# Nanobody binding to a TIGR03067 domain

This site on a TIGR03067 domain-containing protein from an Acidobacteriota bacterium mixes greasy strand residues with asparagines and partly polar loops. A binder has to cover the hydrophobic surface without stranding polar groups away from water. Because the structures are modeled, every effect on binding here is a prediction too.

Target: MKRVLLAAVMSVMCGVLSGSAQEDVTGSWAMEITNPLGLTNKVALVLEQDGETVTGMAGDTPLEGSVDGGDIVMAYDVPETQVGPMTLTFEGTVDGSSMEGAVTFGHFASGTWTAAKEE

Starting nanobody: QVQLQESGGGLVQAGGSLRLSCAASGNIVRTHDMGWYRQAPGKEREFVAGINSGDTAYADSVKGRFTISRDNAKNTVYLQMNSLKPEDTAVYYCAAFSPTDYILYWGQGTQVTVSS

Predicted complex (target, then binder):
């Protein structure tokens, strides 16, 4: 009987099926944000992933988020705006060394974003 | 306080031209991203064009026909609209976007009507 082979296969499949993130977003990324007037800003994005939890920096601003499968959500606050802290929320998809999606600027405006992984 | 006032709308025949102006308060043309949106009857407001100190952007539907420009001394943004089509009929809104506060400000709108 090949019970050991079945157990080994199930163990490997259980490890793979444990809900691991599709891609590890850990690393440095060149992000571009397109605002509601079609104009772009470049932002350095440095991410660290632990399970589904993402932490890091957008420029000099700390951010937090999560990855679930190929879906990513990240947010950071911009302190000291005319209306107090402003939260930027990034929702999108991860495809290897690329990410893209929508960004919201609090509840005032929205735009789009892309990111490319740097070496 | 950010205030935006559009002018230059009106009725024009297809193939014609119009120039919209947006007078802005507080020297914001120099410090903000500026642009234009439009809203046709029964549709959502859509992006038309944007400008800042280094760049311009256009919706695909207006590229080659519309030109955005600015005059920092007059604190005014312009939209030159050429080769107008009935599909360009809309209320045109001037907009300003603060690159540091992420607030989007709107003008009151000016009607553009393109007859066939």
């Amino acid at each position: 009987m090949k019970r050991v082979l079945l157990a080994a296969v199930m163990s490997v499949m259980c490890g793979v099926l444990s809900g691991s993130a599709q891609e590890d977003v850990t690393g440095s990324w060149a992000m571009e944000i397109t605002n509601p007037l079609g104009l772009t800003n470049k932002v350095a994005l440095v991410l660290e992933q632990d399970g589904e939890t993402v932490t890091g920096m957008a420029g000099d601003t700390p951010l937090e988020g999560s990855v679930d499968g190929g879906d990513i959500v990240m947010a950071y606050d911009v302190p000291e705006t005319q209306v107090g802290p402003m939260t930027l929320t990034f929702e999108g998809t991860v495809d290897g060394s690329s990410m893209e999606g929508a960004v919201t600027f609090g509840h005032f405006a929205s735009g789009t974003w892309t990111a490319a992984k740097e070496e | 306080q950010v205030q935006l006032q559009e002018s230059g709308g009106g009725l024009v025949q297809a193939g014609g031209s119009l120039r919209l102006s947006c007078a802005a308060s507080g020297n914001i043309v120099r410090t903000h991203d500026m642009g234009w949106y439009r809203q046709a009857p029964g549709k959502e407001r859509e992006f038309v064009a944007g400008i800042n100190s280094g760049d311009t952007a256009y919706a695909d539907s207006v590229k080659g026909r519309f030109t955005i420009s600015r005059d920092n001394a007059k604190n005014t943004v312009y939209l030159q609209m050429n080769s107008l089509k009935p599909e360009d009929t809309a209320v045109y809104y001037c907009a300003a976007f603060s690159p540091t506060d992420y607030i989007l400000y709107w003008g009151q709108g000016t009607q553009v009507t393109v007859s066939s």

Numbering runs sequentially along each chain, not by an antibody scheme. Residues are the nanobody's unless marked as the target's. Each round mutates the parent sequence, meaning the best design so far.

## Round 1: V29F, F97Y, Y102F

In CDR1, V29 has no steady contact. In CDR3, F97 lies against target N35, P36, L37 and F105, and Y102 against target V78, M86, L88 and F105. The mutations are predicted to boost binding and become the parent sequence.

The pose shifts: F102 keeps target L88 and F105 but now meets I33, V43, A58 and T61, while D33 gains a hydrogen bond to target N41. Y97 keeps its partners and F29 remains uninvolved. Dropping the hydroxyl at 102 may suit this largely greasy pocket.

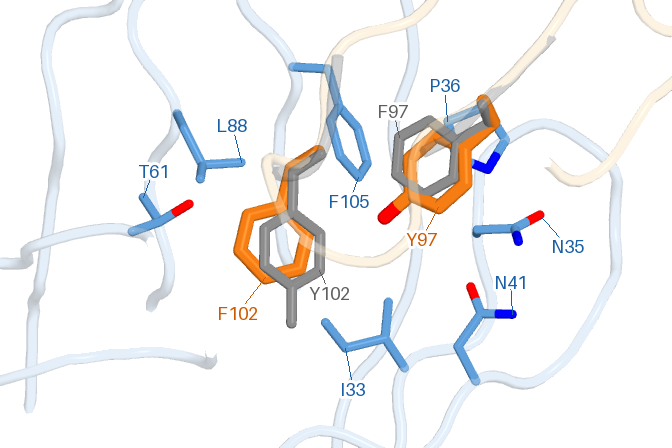
Y102F and F97Y near target I33, N35 and L88, with the old binder laid onto the new pose (old side chains gray, new orange, target blue). In every panel, a dashed line is a polar contact in that particular model; the text goes by what most predictions agree on, which may be fewer bonds.

## Round 2: G50I, I51R, T56K

All three CDR2 residues graze target L39, and G50 also L37. This set is predicted to diminish binding sharply. No reliable pose emerges, perhaps because added bulk and charge crowd the leucines.

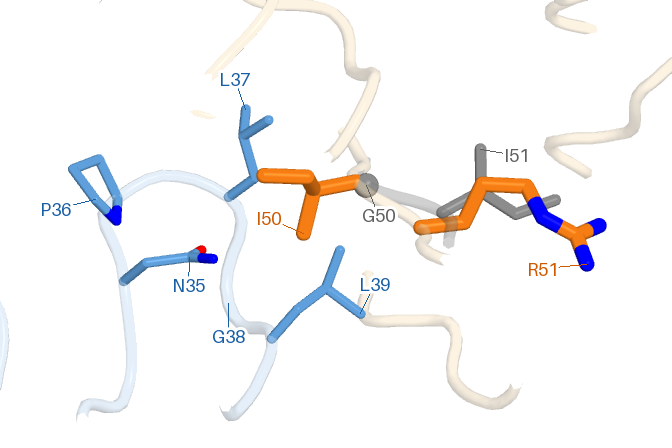
G50I and I51R overlaid on the parent's pose near target L37 and L39.

## Round 3: A57P, T100I

A57 in CDR2 rests on target G38, and the T100 backbone hydrogen-bonds to target T61. A predicted boost in binding carries both mutations forward.

P57 covers target L39 as well as G38, whereas I100 only brushes T61. Proline's extra contact and rigidity plausibly help, though neither mutation is tested alone.

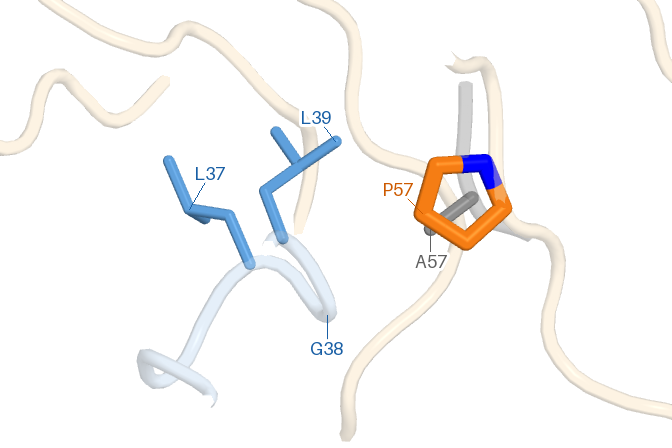
A57P beside target L37, G38 and L39.

## Round 4: D55V, Y97M, Y105S

D55 skims target L39, Y97 sits on target N35, P36, L37 and F105, and the nanobody's Y105 meets target Q82. Predicted binding is greatly diminished. The model finds no dependable pose; removing two contacting rings may be why.

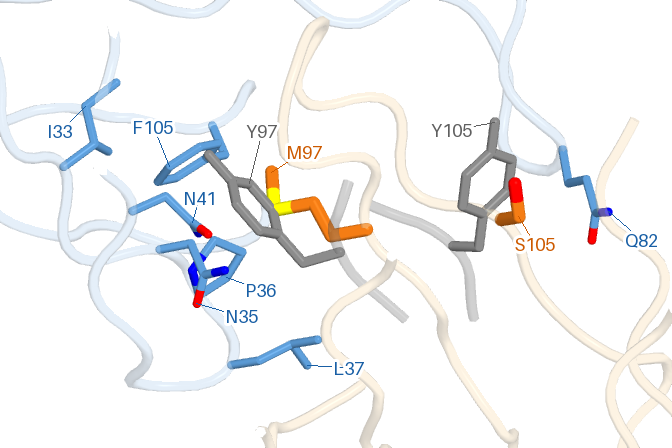
Y97M and Y105S near target P36, Q82 and F105.

## Round 5: G35R, G50P, Y105K

Both glycines lightly touch target L37, G50 also skims L39, and Y105 leans on target Q82. The trio is predicted to diminish binding severely and gives no settled pose. The glycine sites may lack room for larger residues.

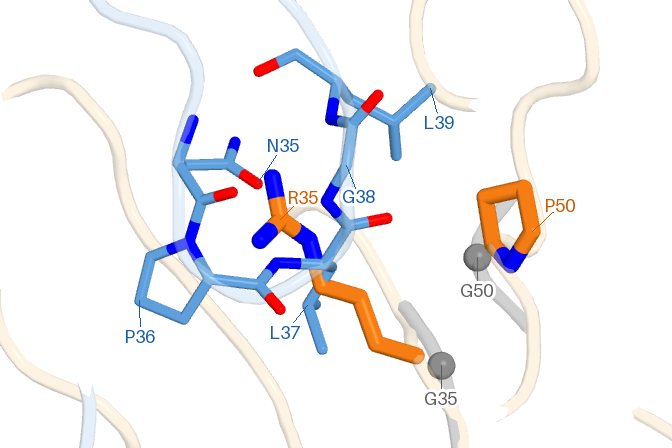
G35R and G50P overlaid on the parent's pose near target L37 and L39.

## Round 6: Y97L, F102L

Y97 covers target N35–L37 and F105, while F102 occupies the pocket of target I33, V43, A58, T61 and L88. Together, the leucines are predicted to diminish binding greatly.

L97 loses target L37, L102 reaches only target N41 and L88, and W106 loses a backbone hydrogen bond to target Q82. Shrinking both rings at once apparently loosens the interface.

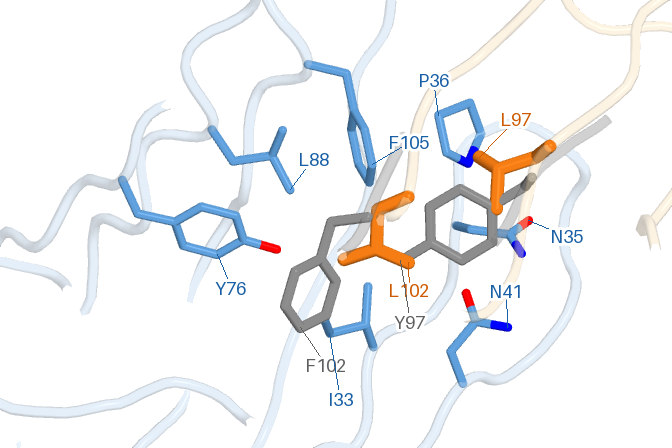
F102L and Y97L near target I33, N41, L88 and F105.

## Round 7: D33E, Y97R, F102L

D33 in CDR1 hydrogen-bonds to target N35 and N41 and touches L39. Y97 adjoins target P36, and F102 fills the pocket. Binding is predicted to diminish steeply, with no trustworthy pose. A longer acid may misplace the hydrogen bonds, and arginine brings charge to a greasy patch.

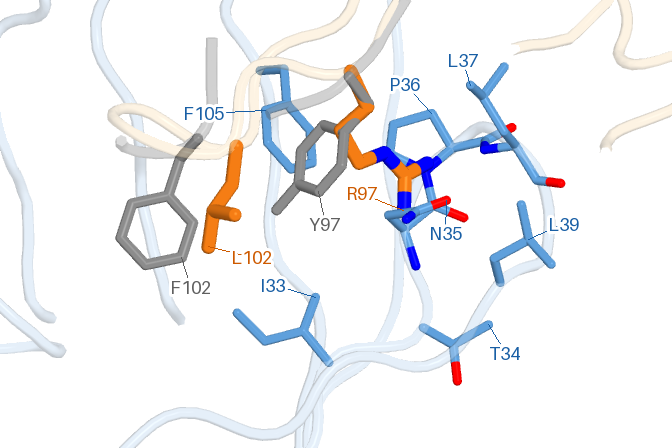
F102L and Y97R overlaid on the parent's pose near target I33, P36 and F105.

## Round 8: I28V, P57A, Y97F

I28 has no lasting contact, P57 covers target G38 and L39, and Y97 meets target N35–L37 and F105. The prediction is strongly diminished binding.

F97 keeps those partners, but A57 loses target L39 and the pose shifts. D101 regains its original contact with target Q82, while D33 loses target N41 and F102 loses target I33. Since round 1 reaches the newer pose with A57, the Y97 hydroxyl may help maintain it.

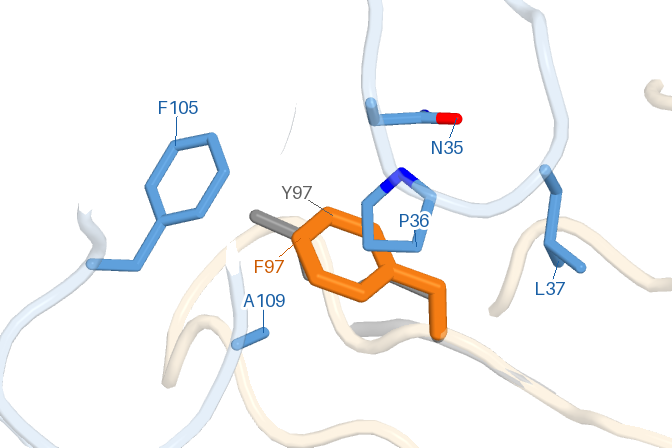
Y97F near target N35, P36 and F105, with the old binder laid onto the new pose.

## Round 9: P57A, Y97F, F102P

P57 rests on target G38 and L39, Y97 on target N35–L37 and F105, and F102 in the pocket. These mutations are predicted to diminish binding.

In a shifted pose, P102 lies on target V83, M86 and F108 instead. F97 adds target A109, but A57 loses target L39 and D33 loses target N41. The new contacts seemingly cannot repay leaving the pocket.

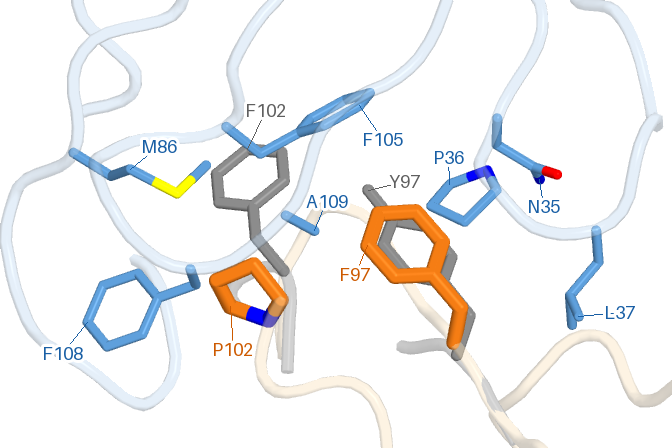
Y97F and F102P near target P36, M86 and F108, with the old binder laid onto the new pose.

## Round 10: D33E, I51F, P57V

All three residues touch target L39, I51 only faintly, and D33 bonds to target N35 and N41. Modeling predicts much diminished binding and offers no reliable pose. Glutamate may again overreach the asparagines.

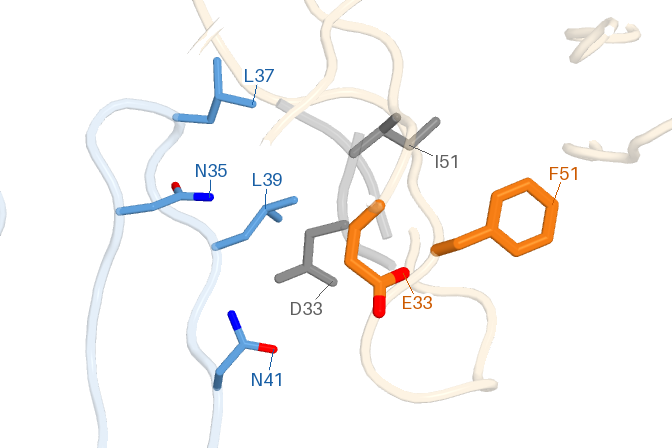
D33E and I51F near target N35, L39 and N41.

## Round 11: D33F, M34L, I100Y

D33 bonds to the target's asparagines, M34 grazes target L37 and L39, and I100 brushes target T61. This combination is predicted to diminish binding heavily. The pose is unresolved, possibly because phenylalanine cannot supply aspartate's hydrogen bonds.

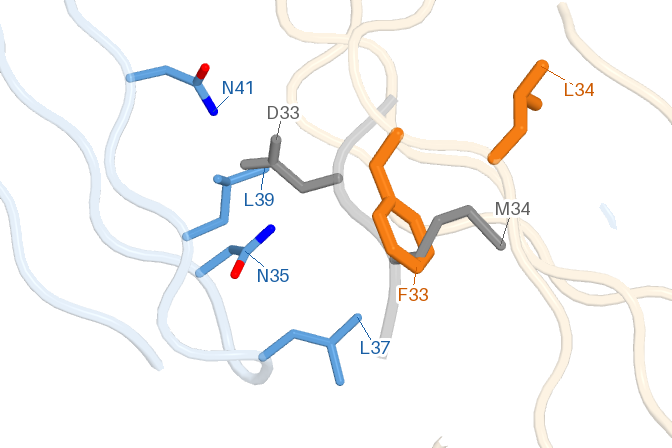
D33F and M34L near target N35, L37 and N41.

## Round 12: I51Q, P57V, L104I

I51 skims target L39, P57 covers target G38 and L39, and L104 meets target P36. Here binding is predicted to diminish.

Q51 and I104 keep their predecessors' contacts, but V57 loses target L39, which points tentatively to the missing proline.

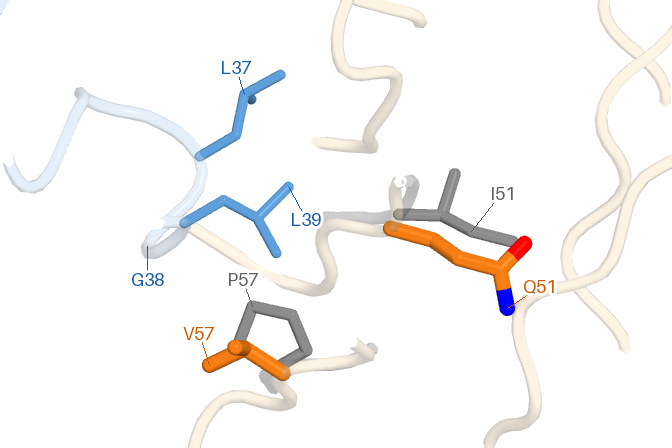
P57V and I51Q beside target G38 and L39.

## Round 13: I51T, P57A, Y97P

I51 and P57 flank target L39, while Y97 lies on target N35–L37 and F105. Predicted binding diminishes drastically, leaving no credible pose. Proline at 97 removes a broad contact and may distort the base of CDR3.

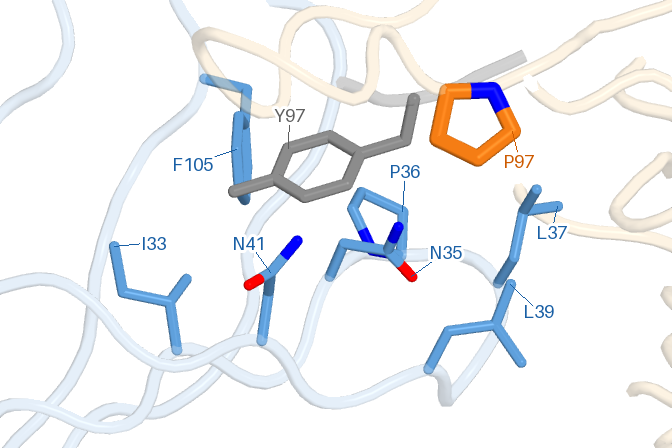
Y97P near target N35, P36 and F105.

## Round 14: R30S, D101S, F102L

R30 makes no steady contact, D101 grazes target T61, and F102 occupies the pocket. The set is predicted to boost binding and becomes the parent sequence.

L102 fits against target I33, V43, A58, L88 and now F90. The S101 backbone hydrogen-bonds to target T61, I100 pairs backbones with target D60, and R45 reaches target F108. Y97 loses target P36 and L37, Y105 loses target Q82, and S30 stays uninvolved.

Unlike in rounds 6 and 7, leucine arrives with Y97 retained, which may help seat it. Removing D101's charge near target D60 may also let CDR3 approach more closely.

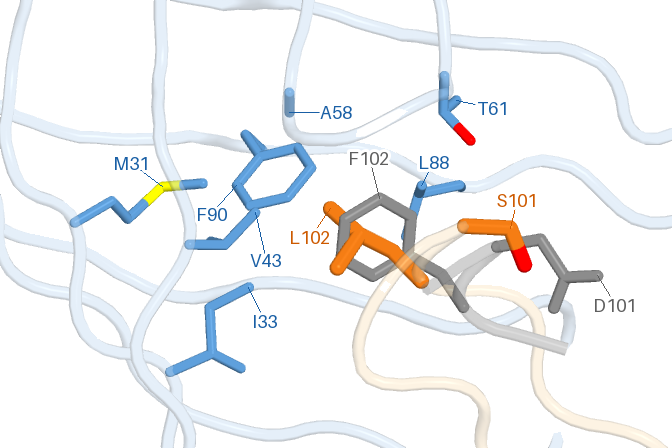
F102L and D101S near target I33, T61, L88 and F90.

## Round 15: G35L, P57L, L102F

G35 skims target L37, P57 covers target G38 and L39, and L102 reaches target F90. Enlarging all three is predicted to diminish binding markedly, with no settled pose. Phenylalanine fits at 102 in earlier parents, so crowding at 35 or 57 seems likelier.

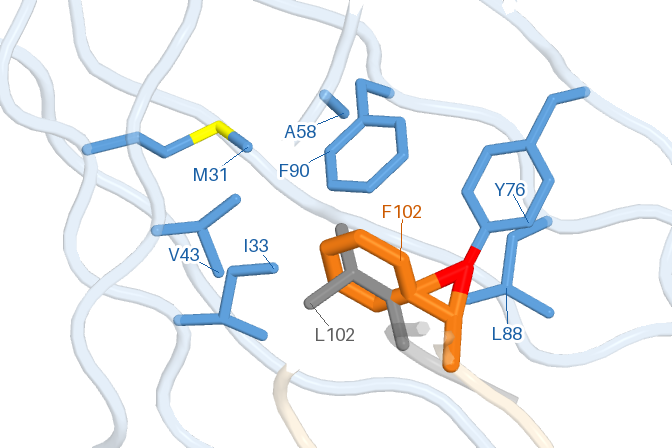
L102F near target I33, L88 and F90.

## Round 16: D33L, P57T

D33 bonds to target N35 and N41, and both residues touch target L39. A large drop in binding is predicted, without a dependable pose. Leucine resembles aspartate in shape but would leave those amides without their partner.

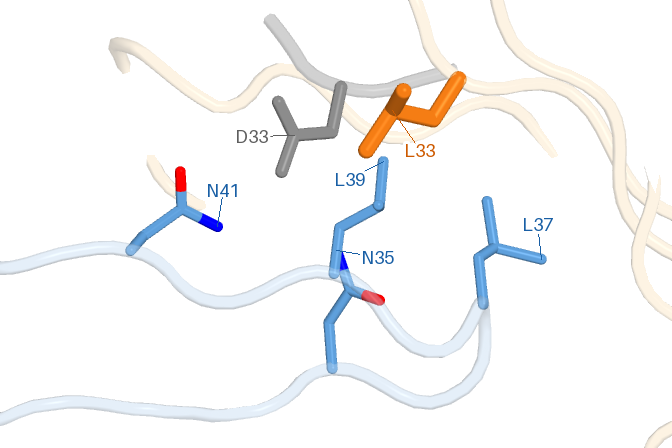
D33L near target N35, L39 and N41.

## Round 17: D33F, N52L, L102F

D33 bonds to the target's asparagines, N52 rests on target L39, and L102 fills the pocket. The mutations are predicted to diminish binding severely. No convincing pose forms, as with every replacement of D33 tried.

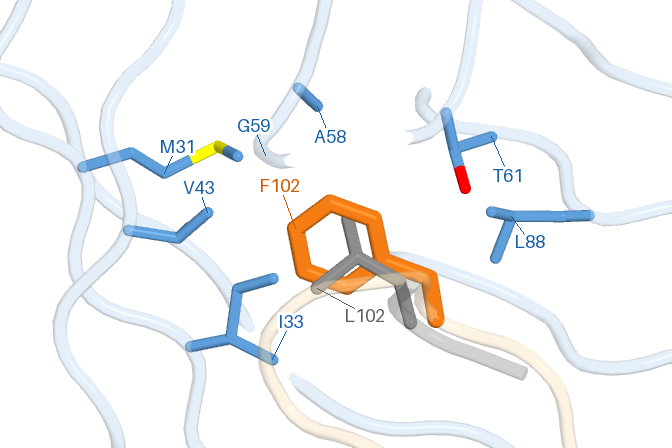
L102F overlaid on the parent's pose near target I33, V43 and L88.

## Final design

The best design comes from round 14 and carries V29F, R30S, A57P, F97Y, T100I, D101S and Y102L. It is predicted to bind far better than the start, with a confidently modeled interface.

Final nanobody: QVQLQESGGGLVQAGGSLRLSCAASGNIFSTHDMGWYRQAPGKEREFVAGINSGDTPYADSVKGRFTISRDNAKNTVYLQMNSLKPEDTAVYYCAAYSPISLILYWGQGTQVTVSS

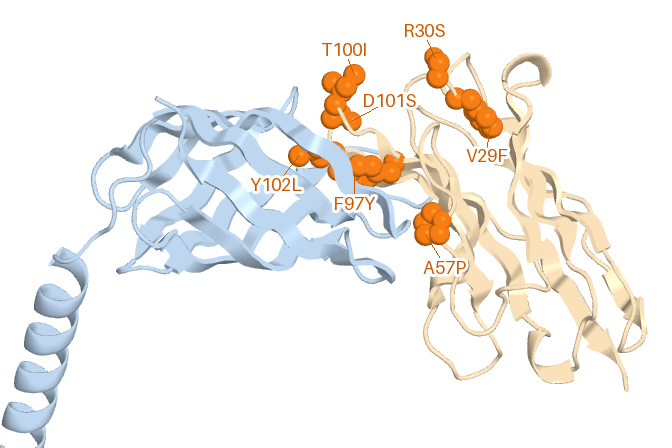
The final complex, target pale blue and binder pale orange, with side chains that differ from the start as orange spheres.

## What the target wants

The predictions favor a hydrophobic side chain at 102 in the pocket of target I33, V43, A58 and L88: phenylalanine, or leucine alongside S101 and Y97. They favor aspartate at 33 for target N35 and N41, tyrosine at 97 against target N35 and F105, and proline at 57 over target G38 and L39. Framework Y37 and F47 cover target L37, while the backbone at 100 and 101 bonds to target D60 and T61.

Avoid replacing D33, P57 or Y97, or enlarging G35 or G50. Every variant that does so has diminished predicted binding, though each carries other mutations, so the individual effects remain inferred.